The target was the PTS transporter subunit EIIB from Streptococcus, or possibly one domain of it: MASNTEIAKQVINAIGGASNVRSVAHCATRLRVMVKDETVIDKNTVENIEKVQGAFFNSGQYQIIFGTGTVNKIYDEVVAQGLTTTSNSDQKAAAATQGTAYQRAIRTF

The starting binder was an antibody Fv: VH: EVQLVESGGGLVQPGGSLRLSCAASGFTFSDSSMHWVRQAPGKGLEWVAYILIDAGVTSYADSVKGRFTISADTSKNTAYLQMNSLRAEDTAVYYCARDDLSLGGAIAYWGQGTLVTVSS VL: DIQMTQSPSSLSASVGDRVTITCRASQSINDRLAWYQQKPGKAPKLLIYSASSLQSGVPSRFSGSRSGTDFTLTISSLQPEDFATYYCQQRRGFTSTFGQGTKVEIK

Here is the predicted structure of the unmutated complex.
């Protein structure tokens, strides 16, 4: 059984390493990651990490489901490894301005 | 207390449509995930559909893809299963169920079930 | 799709017996496996989540274990209220699969 530190390292590596991460946030059940290059994310590896219950892109965020309680522990380990953090609302706002004008219009609605 | 109450079951002809409702209470509905699970008479459990309510992420069993649609209305704390192009093999008791992510996605709370009978 | 092969399909046992039910996943699901008990006319009841964690209010005679893709539910000393049908369920990602069920009957 992997420690939360090991799980956090596996997540960071699978999303392209700390250099690929713009910011990290979380909600009650999910880690939310904004990355520089989405094509680097190893989605199959993320989905096979211990305690990960699913992962998906929505609203410019890569969202990794850990569930209540577990997500807080993983987030704390990700923060301890020096990644930039933000609120979920600020991350969503940043994701909306990052897309094309067409994509931004679709996301707004 | 968590409660899930299904309704909308009944008798329908093959090719017909029916909408099931799952009224939810006792928890924050918009933060939840919900399943529909069915059980044909004398048979085992079969997963049907899933929704992650706040994100609108849905998935379906292959046996129902293209015919069934899961949805949720957060203003009414209600999940739905729209069933179109119904077939005899869709005859079952349909349960709504709350996915509990604190339990690794296991289902601690089930509704009582509503019977759907597809027969000519 | 991930298939869950549950065995046996039925078994007969006496009160006090140790009962073992197995499920095998067709591919890795890590610990994303739950066990349920169902009695006739009732909705399923959660017993074990995350392969081996006992749900609140479930007697300690129930236990779950994992070896790779093989999962086991054990009832250490069968009680009269344990005669029921048991199901495993995998929940990897946004989909799910139930095993075929195991009916535990009075011998």
């Amino acid at each position: 059984m992997a420690s939360n530190t090991e799980i956090a390292k596996q997540v960071i590596n699978a999303i392209g390493g700390a250099s690929n991460v713009r910011s990290v946030a979380h909600c009650a059940t999910r880690l939310r990651v904004m990355v520089k290059d989405e094509t680097v994310i190893d989605k199959n590896t993320v989905e096979n990490i211990e305690k990960v219950q699913g992962a998906f892109f929505n609203s410019g965020q890569y969202q990794i489901i850990f569930g209540t309680g577990t997500v807080n522990k993983i987030y704390d380990e990700v923060v301890a490894q020096g990644l930039t953090t933000t609120s979920n609302s600020d991350q969503k706002a940043a994701a909306a301005t990052q897309g094309t004008a067409y994509q931004r219009a679709i996301r707004t609605f | 207390e968590v409660q899930l109450v299904e309704s909308g079951g009944g008798l329908v002809q093959p090719g017909g449509s029916l909408r099931l409702s799952c009224a939810a209470s006792g928890f924050t509905f918009s933060d939840s995930s919900m399943h529909w699970v069915r059980q044909a008479p004398g048979k085992g459990l079969e997963w049907v559909a899933y929704i992650l309510i706040d994100a609108g992420v849905t998935s379906y069993a292959d046996s129902v893809k293209g015919r069934f649609t899961i949805s949720a209305d957060t203003s009414k704390n209600t999940a739905y299963l729209q069933m179109n192009s119904l077939r005899a093999e869709d005859t079952a008791v349909y349960y709504c169920a709350r996915d509990d992510l604190s339990l690794g996605g296991a289902i601690a709370y089930w509704g009582q079930g509503t019977l759907v009978t597809v027969s000519s | 799709d991930i298939q869950m092969t549950q065995s046996p399909s039925s078994l007969s046992a006496s009160v006090g017996d140790r009962v073992t039910i197995t499920c095998r996943a067709s591919q890795s699901i890590n610990d994303r496996l739950a066990w349920y008990q169902q009695k006739p006319g009732k909705a399923p009841k959660l017993l074990i989540y995350s392969a081996s964690s006992l749900q609140s209010g479930v007697p300690s005679r129930f236990s779950g274990s994992r070896s790779g893709t093989d999962f086991t539910l054990t009832i250490s000393s069968l009680q009269p209220e344990d005669f029921a049908t048991y199901y495993c369920q995998q929940r990897r990602g946004f989909t799910s699969t139930f095993g075929q069920g195991t009916k535990v009957e009075i011998k």

The site combined strand residues (Arg30, Gln53, Gly54, Phe56, Asn58, Ile65), helical residues (Asn44, Glu47, Asn48) and loop residues (Ala28, Thr29, Val52, Gly67, Thr68). Target residues carry no prefix, while H: and L: mark the antibody's heavy and light chains, each numbered sequentially. All structures and outcomes here were computed, and no affinity was measured. Each step altered the working design, meaning the best one so far, and was compared with it.

## Step 1: H:Leu52 and L:Arg32

H:Leu52Ser/L:Arg32Glu replaced a CDR-H2 leucine lying against Arg30 and Phe56 and a CDR-L1 arginine hydrogen-bonded to the Val52 backbone. The variant ranked far worse and could not be placed reliably on the target. Losing nonpolar surface, bringing a negative charge near Glu47, or both may have been responsible.

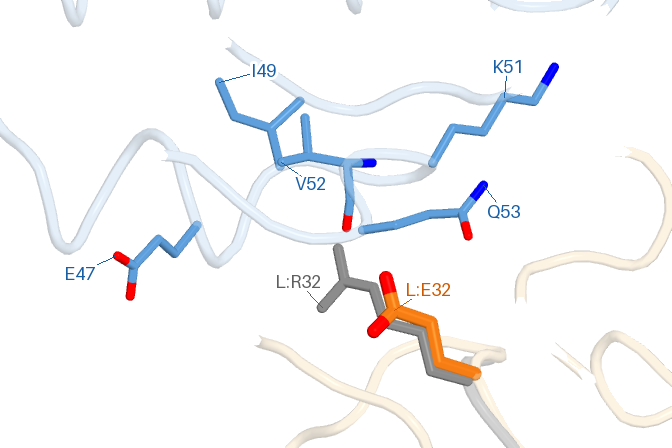
L:Arg32Glu, overlaid on the earlier design's pose near Glu47, Val52 and Gln53, with the old side chain gray, the new one orange and target residues blue. Only one of the repeated predictions is pictured each time, with dashes for its possible hydrogen bonds; the text counts only contacts that most of the models share.

## Step 2: L:Phe94

L:Phe94Leu removed a CDR-L3 ring that rested on Ala55, Phe56 and Ile65. Predicted binding improved, and the variant became the working design. Leucine only grazed Gly54, Phe56 and Ile65, so the contacts did not explain the gain; a smaller side chain may have eased the fit.

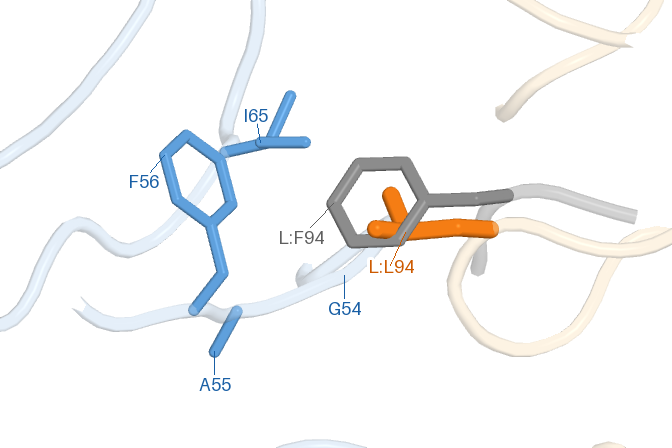
L:Phe94Leu beside Gly54, Ala55, Phe56 and Ile65.

## Step 3: H:Gly105

H:Gly105His added a side chain where CDR-H3 lightly brushed Gln53. The variant ranked lower. Histidine lay against Gln53, but the backbone hydrogen bond between L:Gly93 and Gln53 disappeared, suggesting that the added bulk disturbed the neighbouring loop.

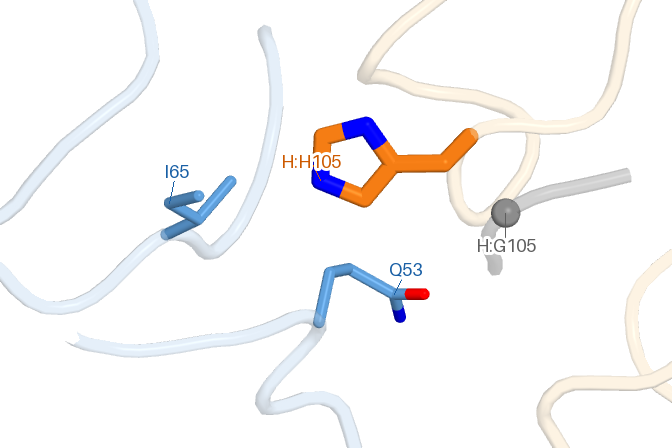
H:Gly105His near Gln53 and Ile65.

## Step 4: H:Asp54 and L:Arg92

H:Asp54Ser/L:Arg92Thr replaced an aspartate salt-bridged to Arg30 and an arginine hydrogen-bonded to Asn44 and Asn48. Predicted binding was reduced. Serine still hydrogen-bonded to Arg30, but threonine scarcely reached Glu47 and Asn48. Despite new contacts elsewhere, H:Leu101 and L:Gly93 lost their backbone bonds to Gln53. Both the charge pairing and arginine's reach may have mattered.

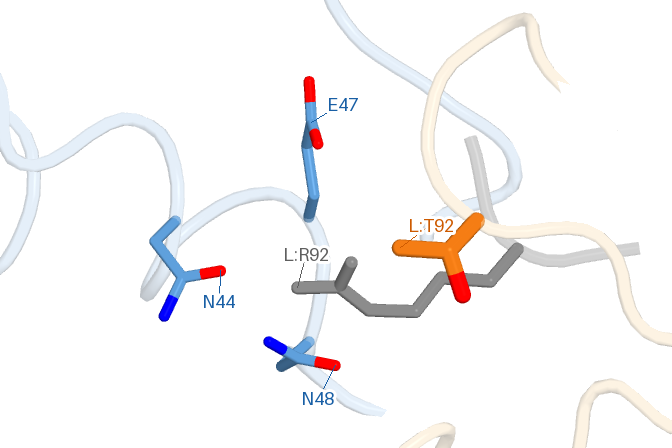
L:Arg92Thr facing Asn44, Glu47 and Asn48.

## Step 5: H:Leu101

H:Leu101Tyr enlarged a CDR-H3 residue that contacted Thr29 and Ile65 and bonded to Gln53 through its backbone. This design ranked worse. Tyrosine kept the bond and lay across Gln53, Ile65 and Gly67, leaving Thr29. The ring may have been poorly seated in this version of the loop.

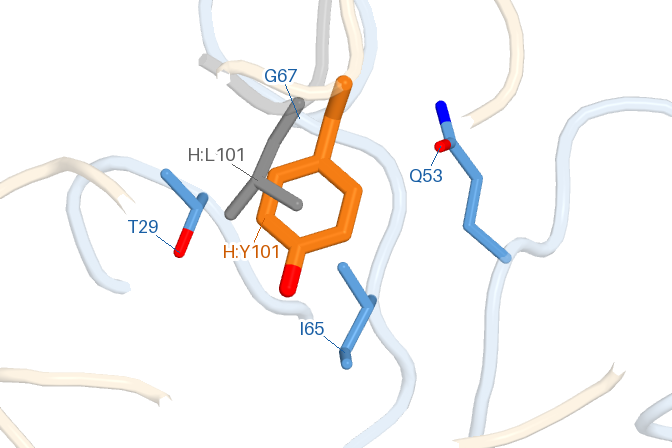
H:Leu101Tyr among Thr29, Gln53, Ile65 and Gly67.

## Step 6: L:Arg32

L:Arg32Thr shortened an arginine that leaned on Val52 and hydrogen-bonded to the Glu47 and Val52 backbones. Predicted binding was essentially unchanged, and arginine stayed. Threonine made only faint contact with Val52, while L:Asn30 gained a bond to the Ile49 backbone. Either this compensated or the arginine had contributed little.

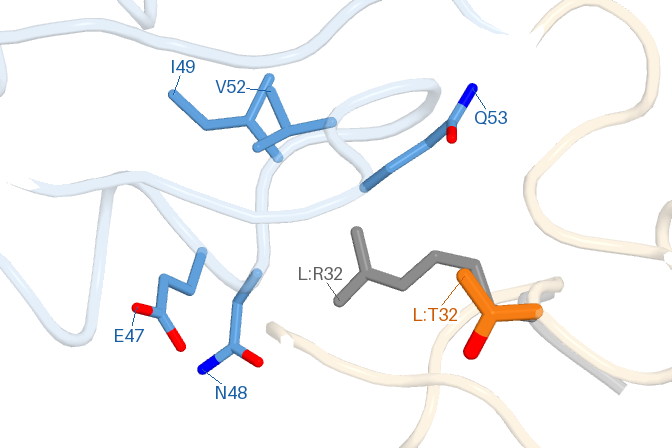
L:Arg32Thr near Glu47, Ile49 and Val52.

## Step 7: L:Asn30 and L:Arg92

L:Asn30Thr/L:Arg92Asp changed an asparagine bonded to the Asn48 backbone and the arginine bonded to Asn44 and Asn48. The pair was predicted to weaken binding sharply. Threonine merely rested against Asn48, aspartate sat close to Glu47, and L:Gly93 lost its backbone bond to Gln53. Repulsion between the carboxylates was a plausible cause, though neither replacement was tested alone.

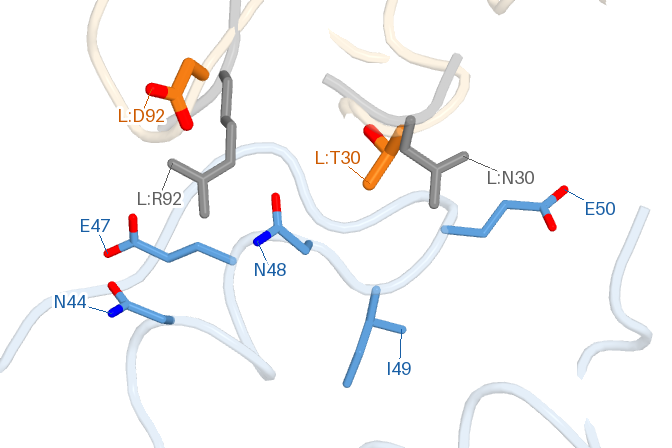
L:Asn30Thr/L:Arg92Asp opposite Asn44, Glu47 and Asn48.

## Step 8: H:Val57

H:Val57Ile lengthened a CDR-H2 side chain in contact with Phe56. The ranking held about level, so valine was retained. Isoleucine met the same ring, and its extra carbon apparently added nothing useful.

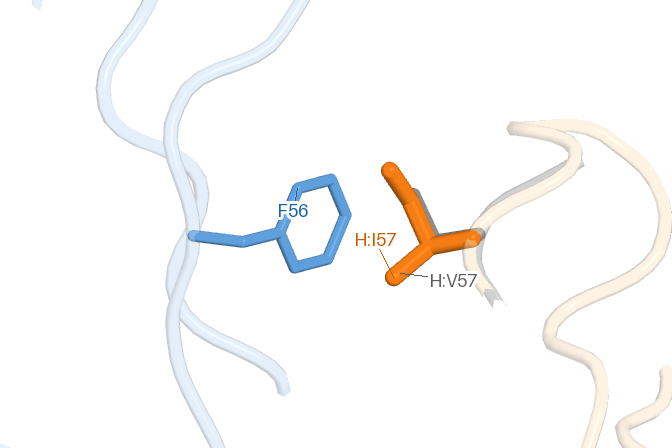
H:Val57Ile against Phe56.

## Step 9: H:Leu101 and H:Gly104

H:Leu101Tyr/H:Gly104Asn again replaced the leucine contacting Thr29, Gln53 and Ile65, this time with a glycine that just skimmed Gln53. The combination ranked higher and was carried forward. Tyrosine now covered Thr29, Gln53, Ile65 and Gly67, and asparagine hydrogen-bonded to Gln53, although the L:Arg32 bond to Glu47 and the L:Gly93 bond to Gln53 were lost. Since tyrosine alone had ranked worse, asparagine made the difference in this setting, perhaps by helping to seat the ring.

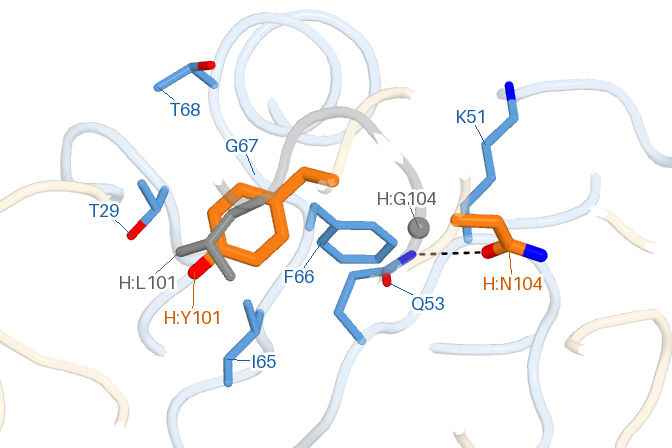
H:Leu101Tyr/H:Gly104Asn with Thr29, Gln53, Ile65 and Gly67.

## Step 10: H:Tyr101 and H:Asn104

H:Tyr101Pro/H:Asn104Gly removed that broad ring contact and the asparagine's bond to Gln53. Predicted binding was greatly reduced. Proline retained contact with Gly67 and bonded to Gln53 through its backbone, while glycine hardly met Gln53. The returning L:Gly93 bond to Gln53 apparently could not offset these changes, which left Thr29 and Ile65 without the ring.

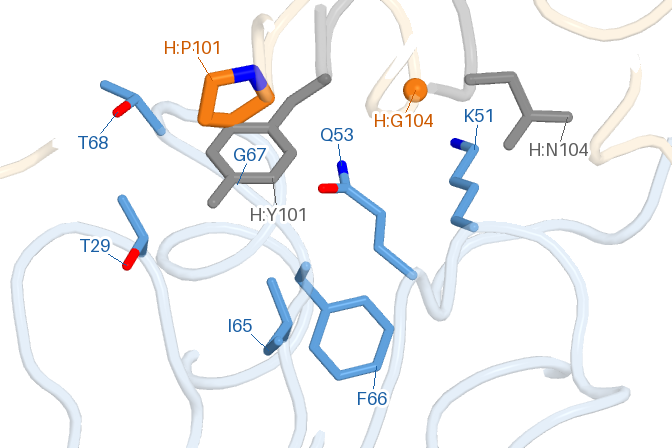
H:Tyr101Pro/H:Asn104Gly near Thr29, Gln53, Ile65 and Gly67.

## Step 11: H:Leu52 and L:Arg32

H:Leu52Phe/L:Arg32Ser altered the leucine nestled against Arg30, Phe56 and Ile65, and the arginine that touched Gln53 and bonded to the Val52 backbone. The result ranked much lower. Phenylalanine kept leucine's partners, whereas serine had no lasting contact. The earlier tolerance of threonine at L:32 hinted that the ring fitted poorly, but the background had since changed.

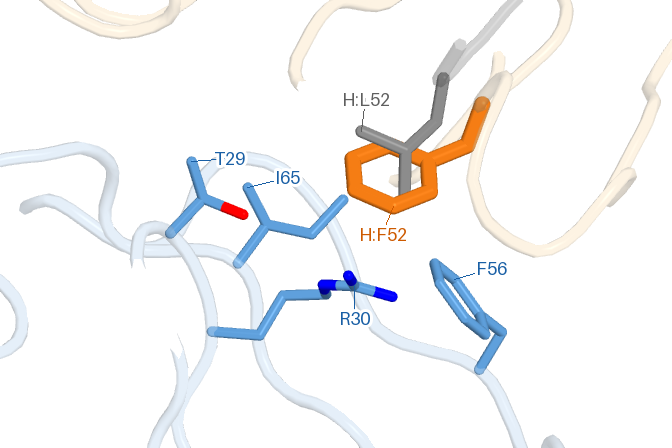
H:Leu52Phe beside Arg30, Phe56 and Ile65.

## Step 12: H:Val57 and L:Gly93

H:Val57Glu/L:Gly93Ser changed the valine on Phe56 and a glycine in loose contact with Glu47, Gln53 and Gly54. These replacements were expected to hurt considerably. Glutamate still met Phe56 and bonded to Asn58, serine brushed only Glu47, and light-chain hydrogen bonds were rearranged. Placing a charge against an aromatic ring, or restricting the glycine's backbone, may have outweighed the new bonds.

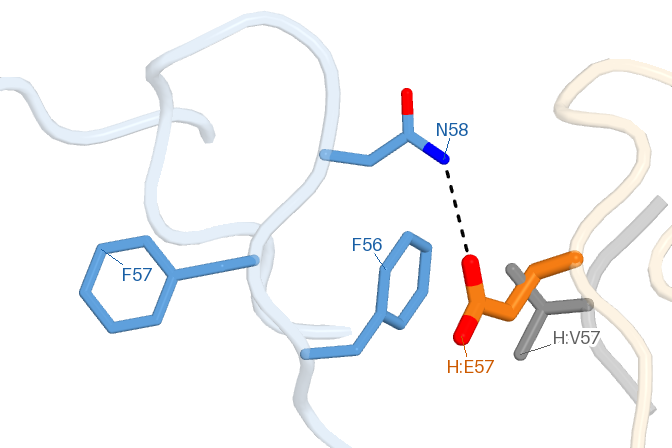
H:Val57Glu next to Phe56 and Asn58.

## Step 13: H:Gly105 and L:Ile29

H:Gly105Met/L:Ile29Val replaced a glycine whose backbone now bonded to Gln53 and an isoleucine at the fringe of Asn48. The design ranked worse. Methionine lay against Gln53 without that bond, while valine remained marginal. Together with the histidine result, this suggested little room at H:105.

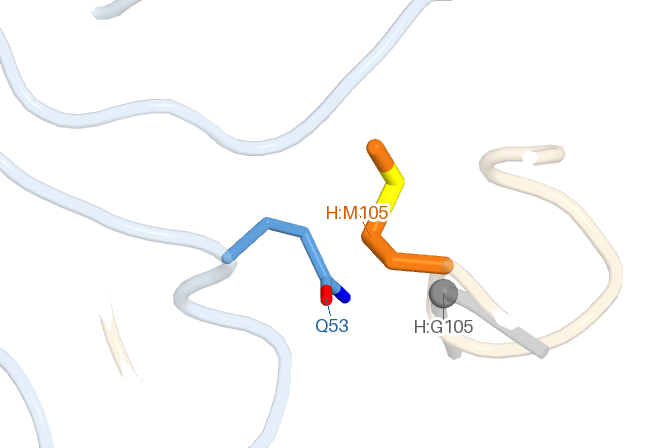
H:Gly105Met beside Gln53.

## Step 14: H:Asn104 and L:Gly93

H:Asn104Arg/L:Gly93Leu enlarged both the asparagine bonded to Gln53 and the glycine skirting Glu47, Gln53 and Gly54. The variant ranked far lower, and no dependable binding arrangement emerged. Crowding around Gln53 was possible, but there were no reliable contacts to confirm it.

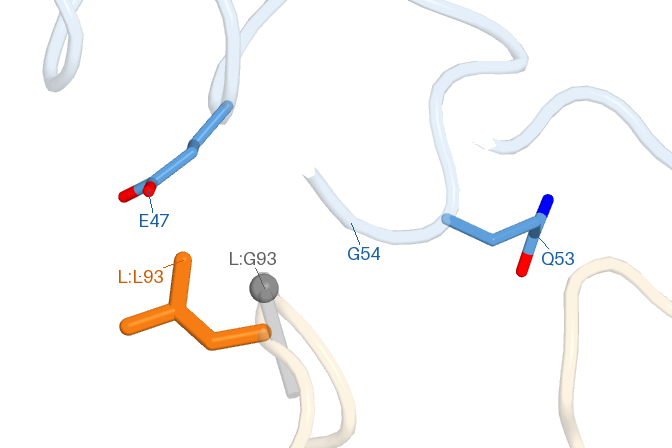
L:Gly93Leu with Glu47, Gln53 and Gly54.

## Step 15: L:Arg91

L:Arg91Ala truncated a CDR-L3 arginine hydrogen-bonded to the Gln53 backbone. The replacement was predicted to weaken binding. Alanine made only slight contact with Gln53, and gains by H:Val57 at Asn58 and L:Arg32 at Glu47 did not compensate. A long hydrogen-bond donor seemed useful here.

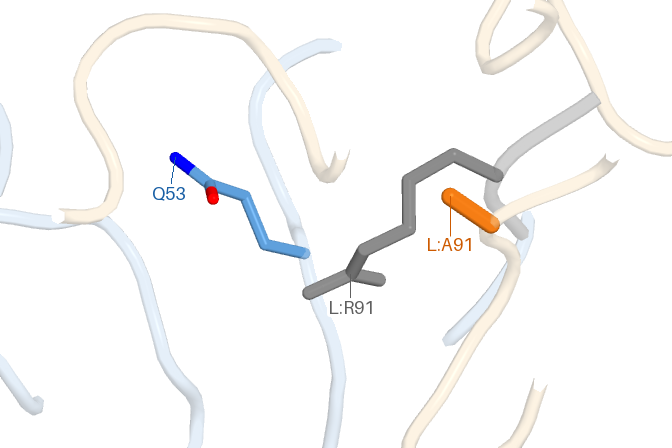
L:Arg91Ala facing Gln53.

## Step 16: H:Tyr101 and L:Leu94

H:Tyr101Leu/L:Leu94Phe restored the starting residues in place of the tyrosine spanning Thr29, Gln53, Ile65 and Gly67 and the leucine resting on Gly54. Predicted binding was reduced. Leucine kept Thr29 and Ile65 and bonded to Gln53 through its backbone, but missed Gly67. Phenylalanine spread over Gly54, Ala55, Phe56 and Ile65. As in step 2, wider contact at L:94 came with a lower rank, though either reversal could have contributed.

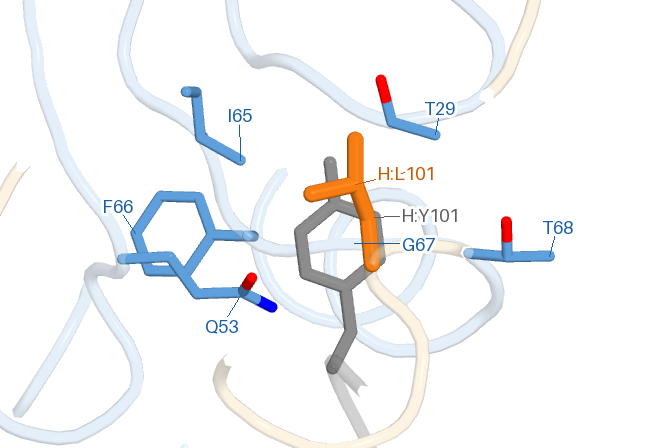
H:Tyr101Leu near Thr29, Gln53, Ile65 and Gly67.

## Step 17: H:Ser102 and L:Ile29

H:Ser102Asp/L:Ile29Ala changed a serine with no persistent target contact and the isoleucine bordering Asn48. The variant ranked better and became the working design. Neither new residue engaged the target steadily, H:Tyr101 stopped leaning on Gln53, and L:Ser28 and L:Asn30 lost their bonds to Asn48. The contacts did not account for the improvement, which may have reflected loop shape.

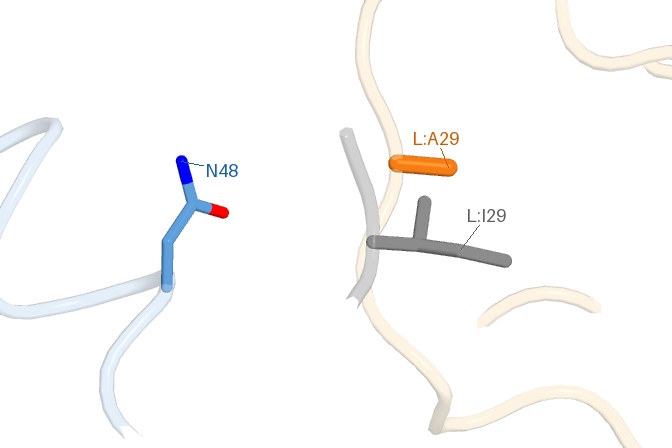
L:Ile29Ala near Asn48.

## The final design

The best design overall carried H:Leu101Tyr/H:Ser102Asp/H:Gly104Asn and L:Ile29Ala/L:Phe94Leu. It ranked far above the start, with a confidently modelled interface.

Its sequence was: VH: EVQLVESGGGLVQPGGSLRLSCAASGFTFSDSSMHWVRQAPGKGLEWVAYILIDAGVTSYADSVKGRFTISADTSKNTAYLQMNSLRAEDTAVYYCARDDYDLNGAIAYWGQGTLVTVSS VL: DIQMTQSPSSLSASVGDRVTITCRASQSANDRLAWYQQKPGKAPKLLIYSASSLQSGVPSRFSGSRSGTDFTLTISSLQPEDFATYYCQQRRGLTSTFGQGTKVEIK

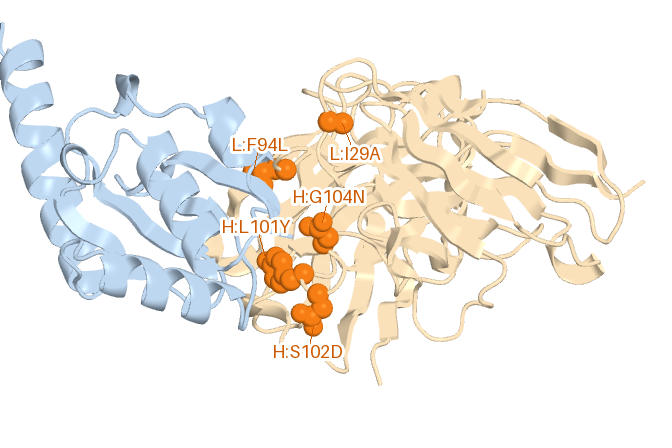
The final complex, with the target pale blue, the binder pale orange and side chains that differ from the start as orange spheres.

On the strands, the predictions favored medium-sized nonpolar side chains at H:52 and H:57 against Phe56, with H:Asp54 pairing with Arg30. They preferred leucine to phenylalanine at L:94. Tyrosine at H:101, covering Thr29, Ile65 and Gly67, was favored when accompanied by H:Asn104.

Gln53 was the hub, bonded in the final model by the backbones of H:Tyr101 and H:Gly105 and touched by L:Arg32, which had tolerated threonine earlier. Arginine was preferred to alanine at L:91. At the helix, L:Arg92 bonded to Asn48 and the L:Gly93 backbone to Glu47. H:Asp102 and L:Ala29 were favored as a pair, for reasons that remained unclear.

The predictions argued against bulk at H:105. More tentatively, because these changes came in pairs, they disfavored replacing L:Gly93 or H:Leu52, placing a charge at H:57, and bringing acidic side chains close to Glu47.